Tuning a minibinder against a Rhodococcus DUF6630 protein

The target is a DUF6630 domain-containing protein from Rhodococcus: METAPMTESNLGAIVGGPARDALRAIAELLAPDSTVVIDRVTLAIDYPERYVEVQNELYSQTLEKPHPELAWFALVDALHDRKLLVWVDWNEDAAEVLGQLRALESAPAGSWEWAQSLAMAFDRAAGLESLLARVGDNITETGVSLAWLDSDSDTFLIALVPSVHGATLVELALAAGHCVRVF

The starting design is a 69-residue helical minibinder: MTKEERVFRFIFRFRDRYRGARDTRRFDFILYLFLRYYIRYDLGFSRREARRFFRRYPFRDLIRLLERR

The two are predicted to dock like this:
Amino acid sequence: METAPMTESNLGAIVGGPARDALRAIAELLAPDSTVVIDRVTLAIDYPERYVEVQNELYSQTLEKPHPELAWFALVDALHDRKLLVWVDWNEDAAEVLGQLRALESAPAGSWEWAQSLAMAFDRAAGLESLLARVGDNITETGVSLAWLDSDSDTFLIALVPSVHGATLVELALAAGHCVRVF
Amino acid sequence: MTKEERVFRFIFRFRDRYRGARDTRRFDFILYLFLRYYIRYDLGFSRREARRFFRRYPFRDLIRLLERR
Repeated sequence: METAPMTESNLGAIVGGPARDALRAIAELLAPDSTVVIDRVTLAIDYPERYVEVQNELYSQTLEKPHPELAWFALVDALHDRKLLVWVDWNEDAAEVLGQLRALESAPAGSWEWAQSLAMAFDRAAGLESLLARVGDNITETGVSLAWLDSDSDTFLIALVPSVHGATLVELALAAGHCVRVF
Repeated sequence: MTKEERVFRFIFRFRDRYRGARDTRRFDFILYLFLRYYIRYDLGFSRREARRFFRRYPFRDLIRLLERR
């Protein structure tokens, strides 16, 4: 799918109304019990220049000005900081991926014995996307689904979402200008 | 200066902070996000150009540059 190049004139449309509402809703779906995540996303949405100032002070970074993906940046950063997001290389070991998923604050309670068996049996040549599909098959009975968030790179951003909200999450991501796949 | 050289200069600005980081996985993610932001919006790479860049220079390899003296 081809989209227009990002320009300064396009920035207002992405930050404006419906995209902002969608980003807040995504934060609530992925982090329903975290005021930290919601507050950081809200700051990036409502006061983007202040968000950049805080981030530059906190991390000694050199963001010069807000950009259209600032709120998405804030979302994935906050999720990762609060143990609600897994970030792995495309060729990461299955055991490592499953271990990080199990350690998420959003990980479903109950037995993860299937994960150890899957990690031992998984053929790396099948690829990480195939692993995520297998994990999805195993956790769906708990009422939780995997959400694969776009990253524009050879890495994977993975969150967990209540299955009843999976379709809504995909729609909200699209409204925010991003792609999410649910397994 | 080439866009590639600007990317490498951007990464190297974090070397001292990286060496002092207590949680390198968290720091790696922060660097990934700021680098992606820098490449897309300060250097003006399209999504396709950024994807091609990371295929040529996988992020894991870029992080290794910070681990060396």

The binder's second helix lies across target residues Y59, L63, F73, V76, H80 and W87, with acidic D77, D81, D89 and D152 around them. Every structure and outcome here is computed, and none comes from an experiment. Each step is compared with the running best, initially the starting design.

Binder R13, in helix 1, hydrogen-bonds to target T62, while binder I30, in helix 2, rests on target Y59. Is the R13Q, I30Y variant predicted to bind better? No, far worse. No reliable pose emerges; tyrosine may be too bulky here, though either change could be responsible.

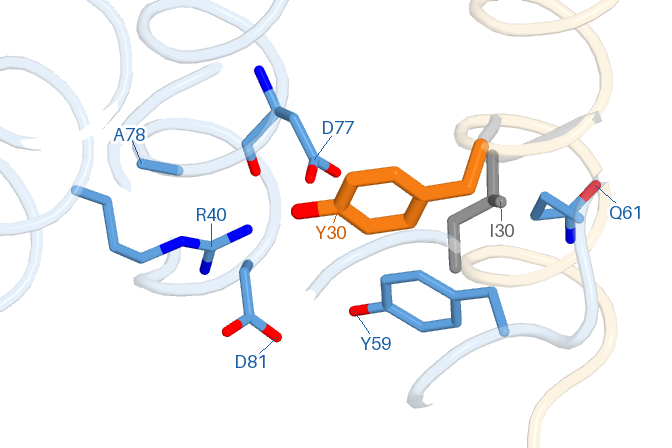
I30Y laid onto the earlier pose near target Y59 and D77, with the old side chain gray, the new one orange and target residues blue. Only one of the repeated predictions is pictured each time, with dashes for its possible hydrogen bonds; some don't hold up in repeat predictions, and the text doesn't count them.

In helix 2, binder Y32 touches target W87 and hydrogen-bonds to S151 and S153; binder L33 meets target F73, V76 and D77. Would Y32R with L33F be a predicted gain or loss? A large loss, leaving the binder's placement uncertain. Losing tyrosine's ring or enlarging the leucine could spoil the fit.

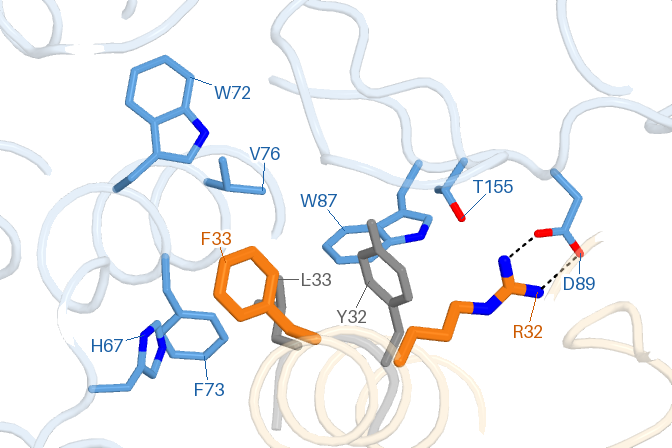
Y32R and L33F beside target F73, V76 and W87.

Further along, binder F34 contacts target Y59, Q61, L63 and F73, and binder R40 pairs with target E69. Up, down or flat: predicted binding after F34R and R40Q? Up, and both changes carry forward. R34 still lies against target Y59 and L63 and adds hydrogen bonds to Q55 and T62, while Q40 only grazes F73. Arginine's long stem and polar tip may suit this mixed surface.

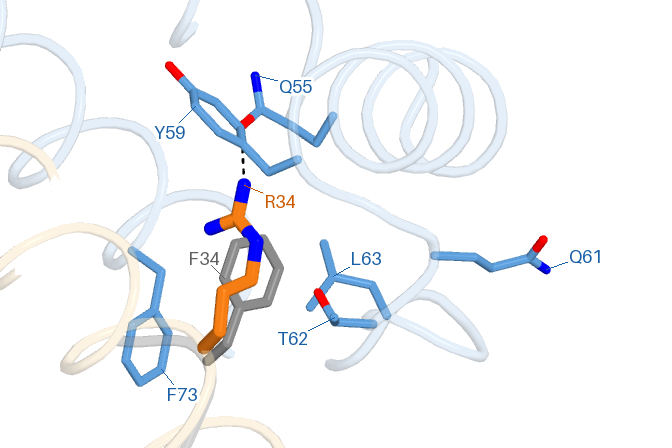
F34R among target Q55, Y59, T62 and L63.

Binder I30 sits on target Y59, and binder R36, in the same helix, touches target F73 and bonds to the S151 backbone. What does I30Y with R36Y do to predicted affinity? It reduces it sharply, with no dependable pose. I30Y is common to two setbacks, suggesting limited room beside target Y59.

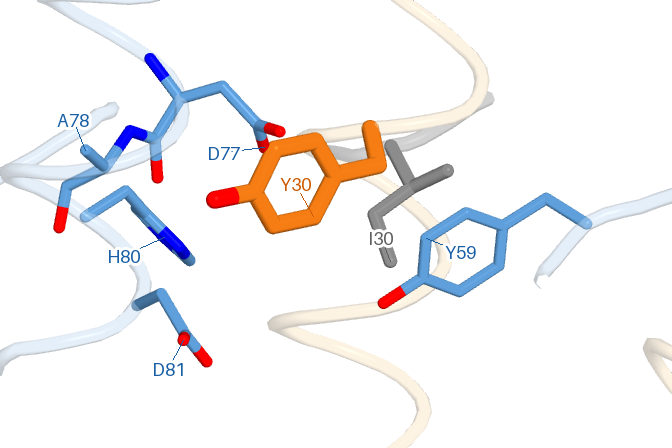
I30Y laid onto the earlier pose, near target Y59 and H80.

Binder A50, in helix 3, has no lasting target contact; binder F59, in helix 4, leans on target W87. Would A50V and F59M make modelled binding worse or better? Better, so this becomes the running best. V50 reaches target S153, and M59 keeps W87 while its backbone bonds to D89. A larger residue at 50 and a more flexible one at 59 may seat these helices more closely.

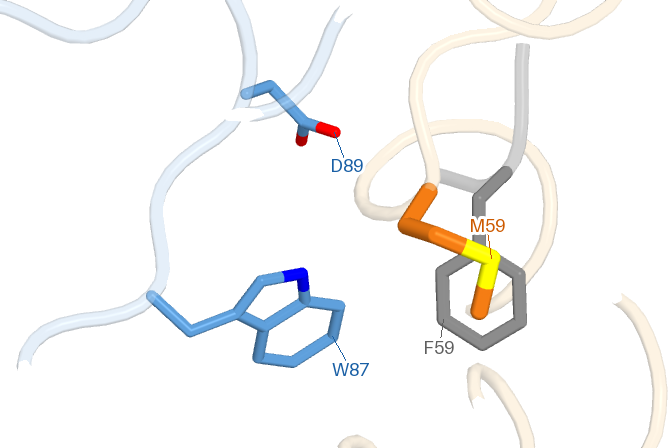
F59M beside target W87 and D89.

In helix 2, binder Y37 covers target L63, H67 and F73, and binder I30 still meets target Y59. Does I30Y with Y37R hurt predicted binding? Yes, badly, and no convincing pose forms. Crowding by the tyrosine at 30 is again plausible, so this says little about Y37R alone.

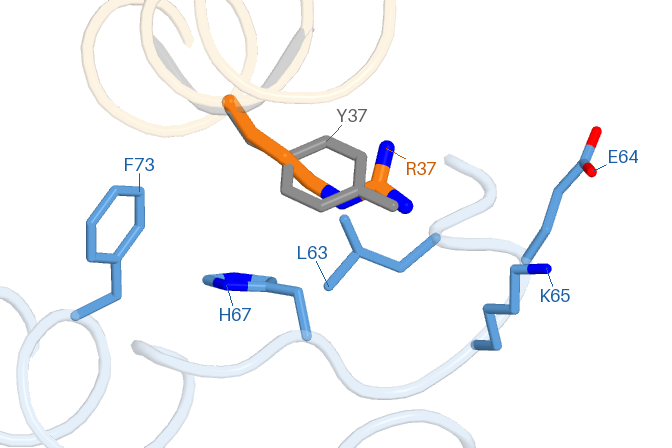
Y37R laid onto the earlier pose, near target L63, E64 and H67.

Binder F29, in helix 2, nestles among target V76, D77, H80, L85, W87 and L157. In helix 3, binder F54 touches target S153, and binder R55 contacts target W90 and pairs with D154. Is F29D, F54V, R55Q predicted to bind better? No, far worse, without a trustworthy pose. Burying aspartate in a largely greasy pocket is the likeliest cost.

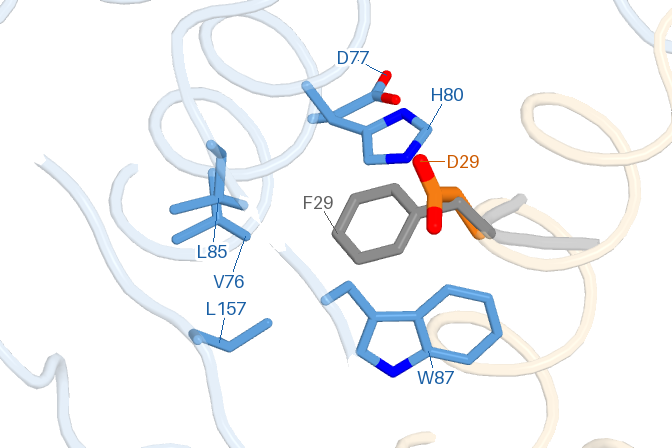
F29D laid onto the earlier pose, among target V76, L85, W87 and L157.

With binder F29 in that pocket and helix 3's R47 paired with target D152, would F29Y and R47N be a computed gain or loss? A large loss. The binder docks differently, with Y29 on target L63, L70 and F73, and N47 brushing Y59. The original pocket may not accommodate a hydroxyl.

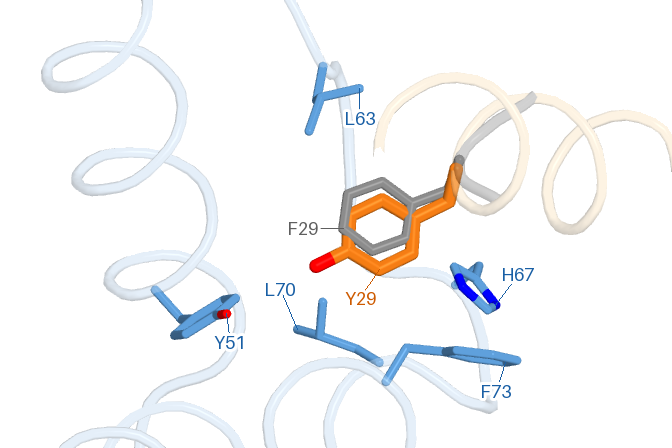
F29Y, with the old binder laid onto the new pose, near target L63, L70 and F73.

Binder F29 occupies the same pocket, and binder L33 now touches target D77. Up, down or flat: expected binding after F29W and L33F? Far down. The pose shifts: W29 moves to target V52, L63, L70 and F73, while F33 meets F73, D77 and W87. The larger rings probably overfill the original site.

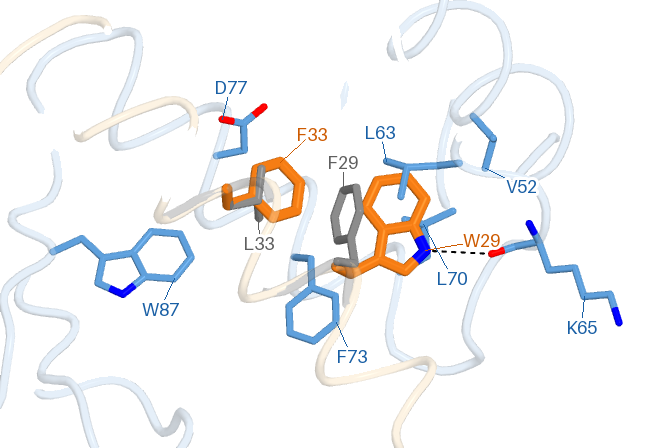
F29W and L33F, with the old binder laid onto the new pose, near target L63, F73 and W87.

Binder F14, in helix 1, has no consistent contact. Binder R26, in helix 2, pairs with target D77 and D81 and hydrogen-bonds to Y59 and H80, despite target R40 nearby. What do F14R and R26A do to computed affinity? They cut it greatly. In a different pose, R14 pairs with target D89 and A26 skims H67 and E69. Alanine cannot supply the polar network that probably anchors the helix.

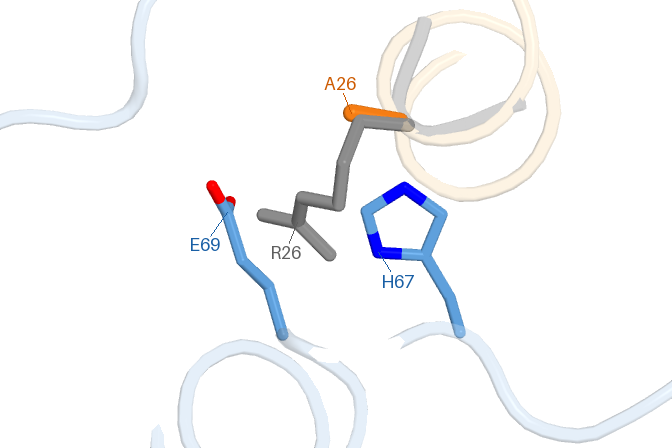
R26A, with the old binder laid onto the new pose, near target H67 and E69.

Binder Y37 lies on target L63, H67 and F73, and binder F54 on target S153. Helix 4's R60 pairs with target E92 and bonds through its backbone to D89. Would Y37F, F54H and R60F make predicted binding worse or better? Much worse. F37 and H54 keep their neighbours and F60 settles around target W87, but the E92 salt bridge disappears, as does binder R55's hold on target W90. Those losses may matter, though the contacts hardly explain so large a drop.

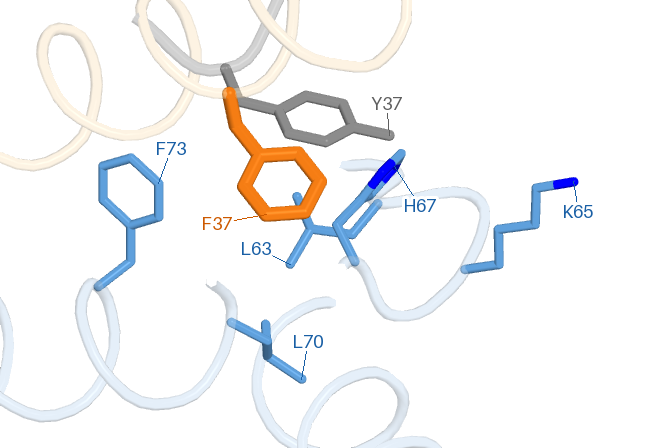
Y37F beside target L63, H67, L70 and F73.

Binder Y32 rests on target W87 and bonds to S153 and T155, while binder R55 engages target W90 and D154. Do Y32H and R55K hurt modelled binding? Yes, it suffers. H32 keeps W87 but loses the hydrogen bonds, and K55 finds no stable partner. Both replacements may be too short.

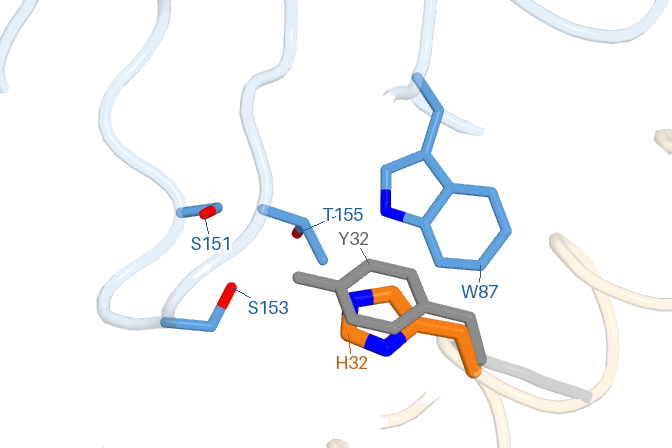
Y32H beside target W87, S153 and T155.

Binder F29 fills its pocket by target W87, and binder R36 contacts target F73, S151 and D152. Is F29Y with R36Q predicted to bind better? No, far worse, and the pose is unresolved. The extra hydroxyl is again suspect, as is removing the charge that pairs with target D152.

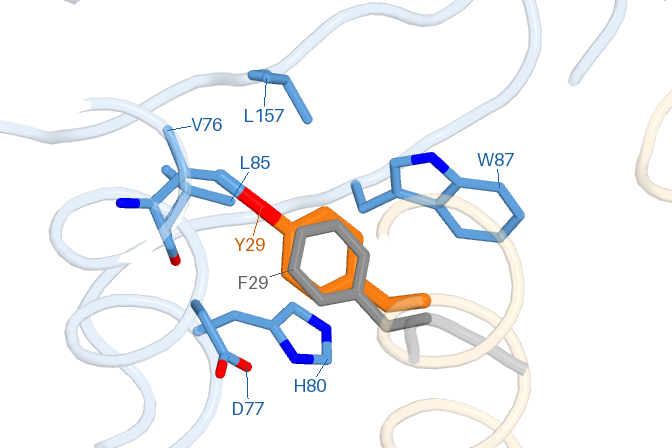
F29Y among target V76, H80, L85 and W87.

Binder R26 pairs with target D77 and D81, binder Y32 bonds to target S153 and T155, and binder R60 pairs with target E92. Would R26E, Y32M and R60Y be an expected gain or loss? A heavy loss, with no credible pose. Glutamate likely repels the aspartates, and the other changes remove polar partners too.

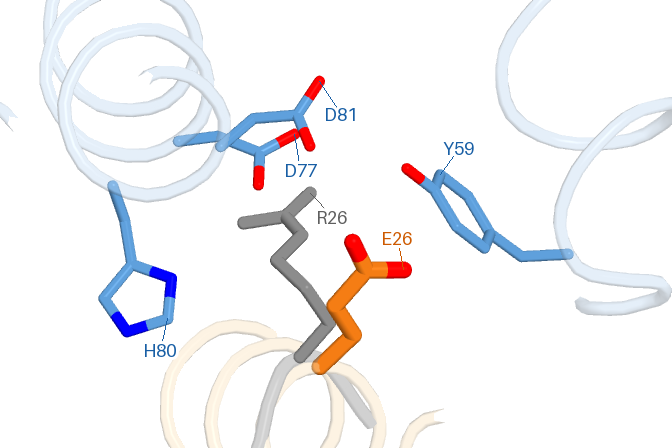
R26E laid onto the earlier pose, near target D77 and D81.

Binder F14 lacks a steady partner, binder R26 holds target D77 and D81, and helix 3's R51 touches target S153. Up, down or flat: computed binding after F14M, R26D and R51V? Steeply down, with placement uncertain. Another acid facing acids suggests repulsion, though the changes cannot be separated.

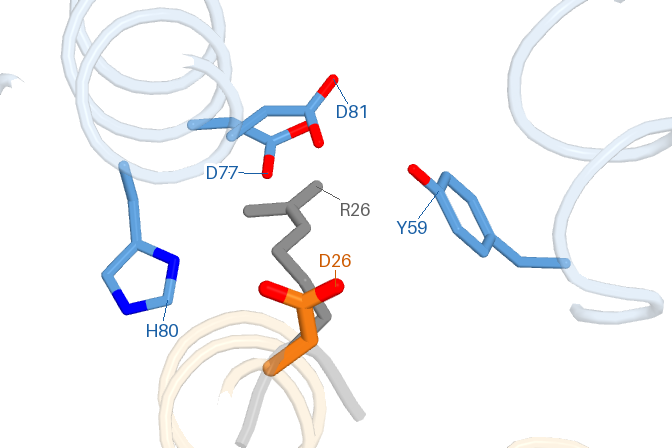
R26D laid onto the earlier pose, near target D77, H80 and D81.

Binder R17, in helix 1, touches target S60; binder Y37 covers target L63, H67 and F73; binder Q40 grazes target E69. What do R17L, Y37R and Q40R do to predicted affinity? They raise it, and all carry forward. L17 meets target S60 and Q61, while restored binder R40 still only brushes E69. R37 pairs with target E64 and bonds to the L63 backbone, despite the like charge of K65, and binder F10 and F14 gain contact with L63. A closer fit around this loop may explain the gain, and the earlier Y37R setback may reflect its companion, I30Y.

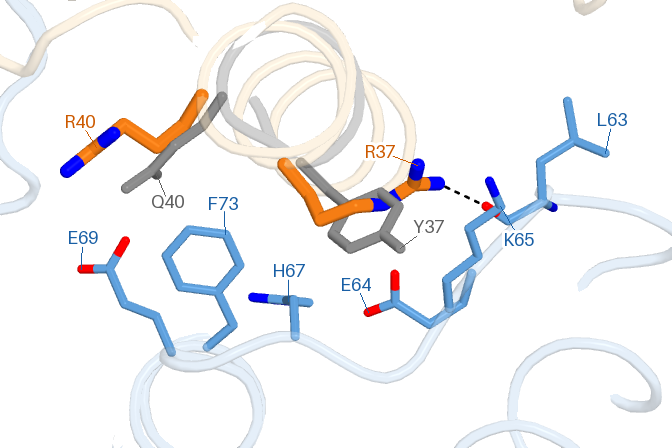
Y37R and Q40R near target L63, E64, K65 and E69.

The overall best carries R17L, F34R, Y37R, A50V and F59M, and is predicted to bind far better than the start, with a confidently modelled interface: MTKEERVFRFIFRFRDLYRGARDTRRFDFILYLRLRRYIRYDLGFSRREVRRFFRRYPMRDLIRLLERR

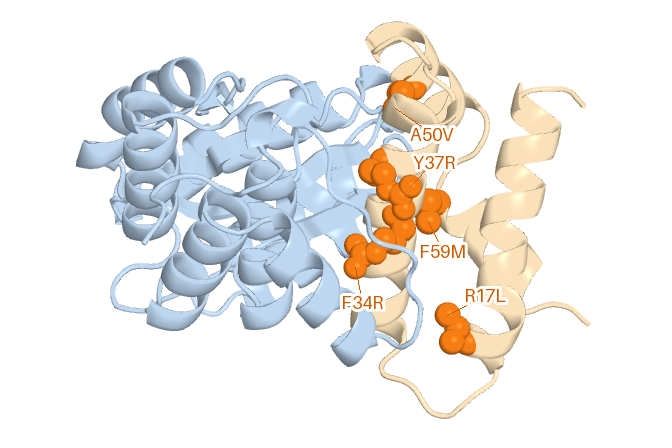
The final complex, with the target pale blue, the binder pale orange and side chains that differ from the start as orange spheres.

Since changes always came in groups, what this target wants is an inference. The predictions favor a central binder helix with phenylalanine at 29 for the pocket by target V76, L85 and W87, arginine at 26 for target D77 and D81, and tyrosine at 32 for target W87, S153 and T155. They favor compact aliphatic residues at binder 30 and 33, and arginines at 34 and 37 facing target L63 and E64. At the edges, binder L17, V50 and M59 provide packing, while arginines at 36, 47, 55 and 60 meet target acids. They disfavor acids or alanine at binder 26, charge or extra bulk at 29, aromatic rings at 30 and 33, and giving up the hydrogen bonds of 32 and 55.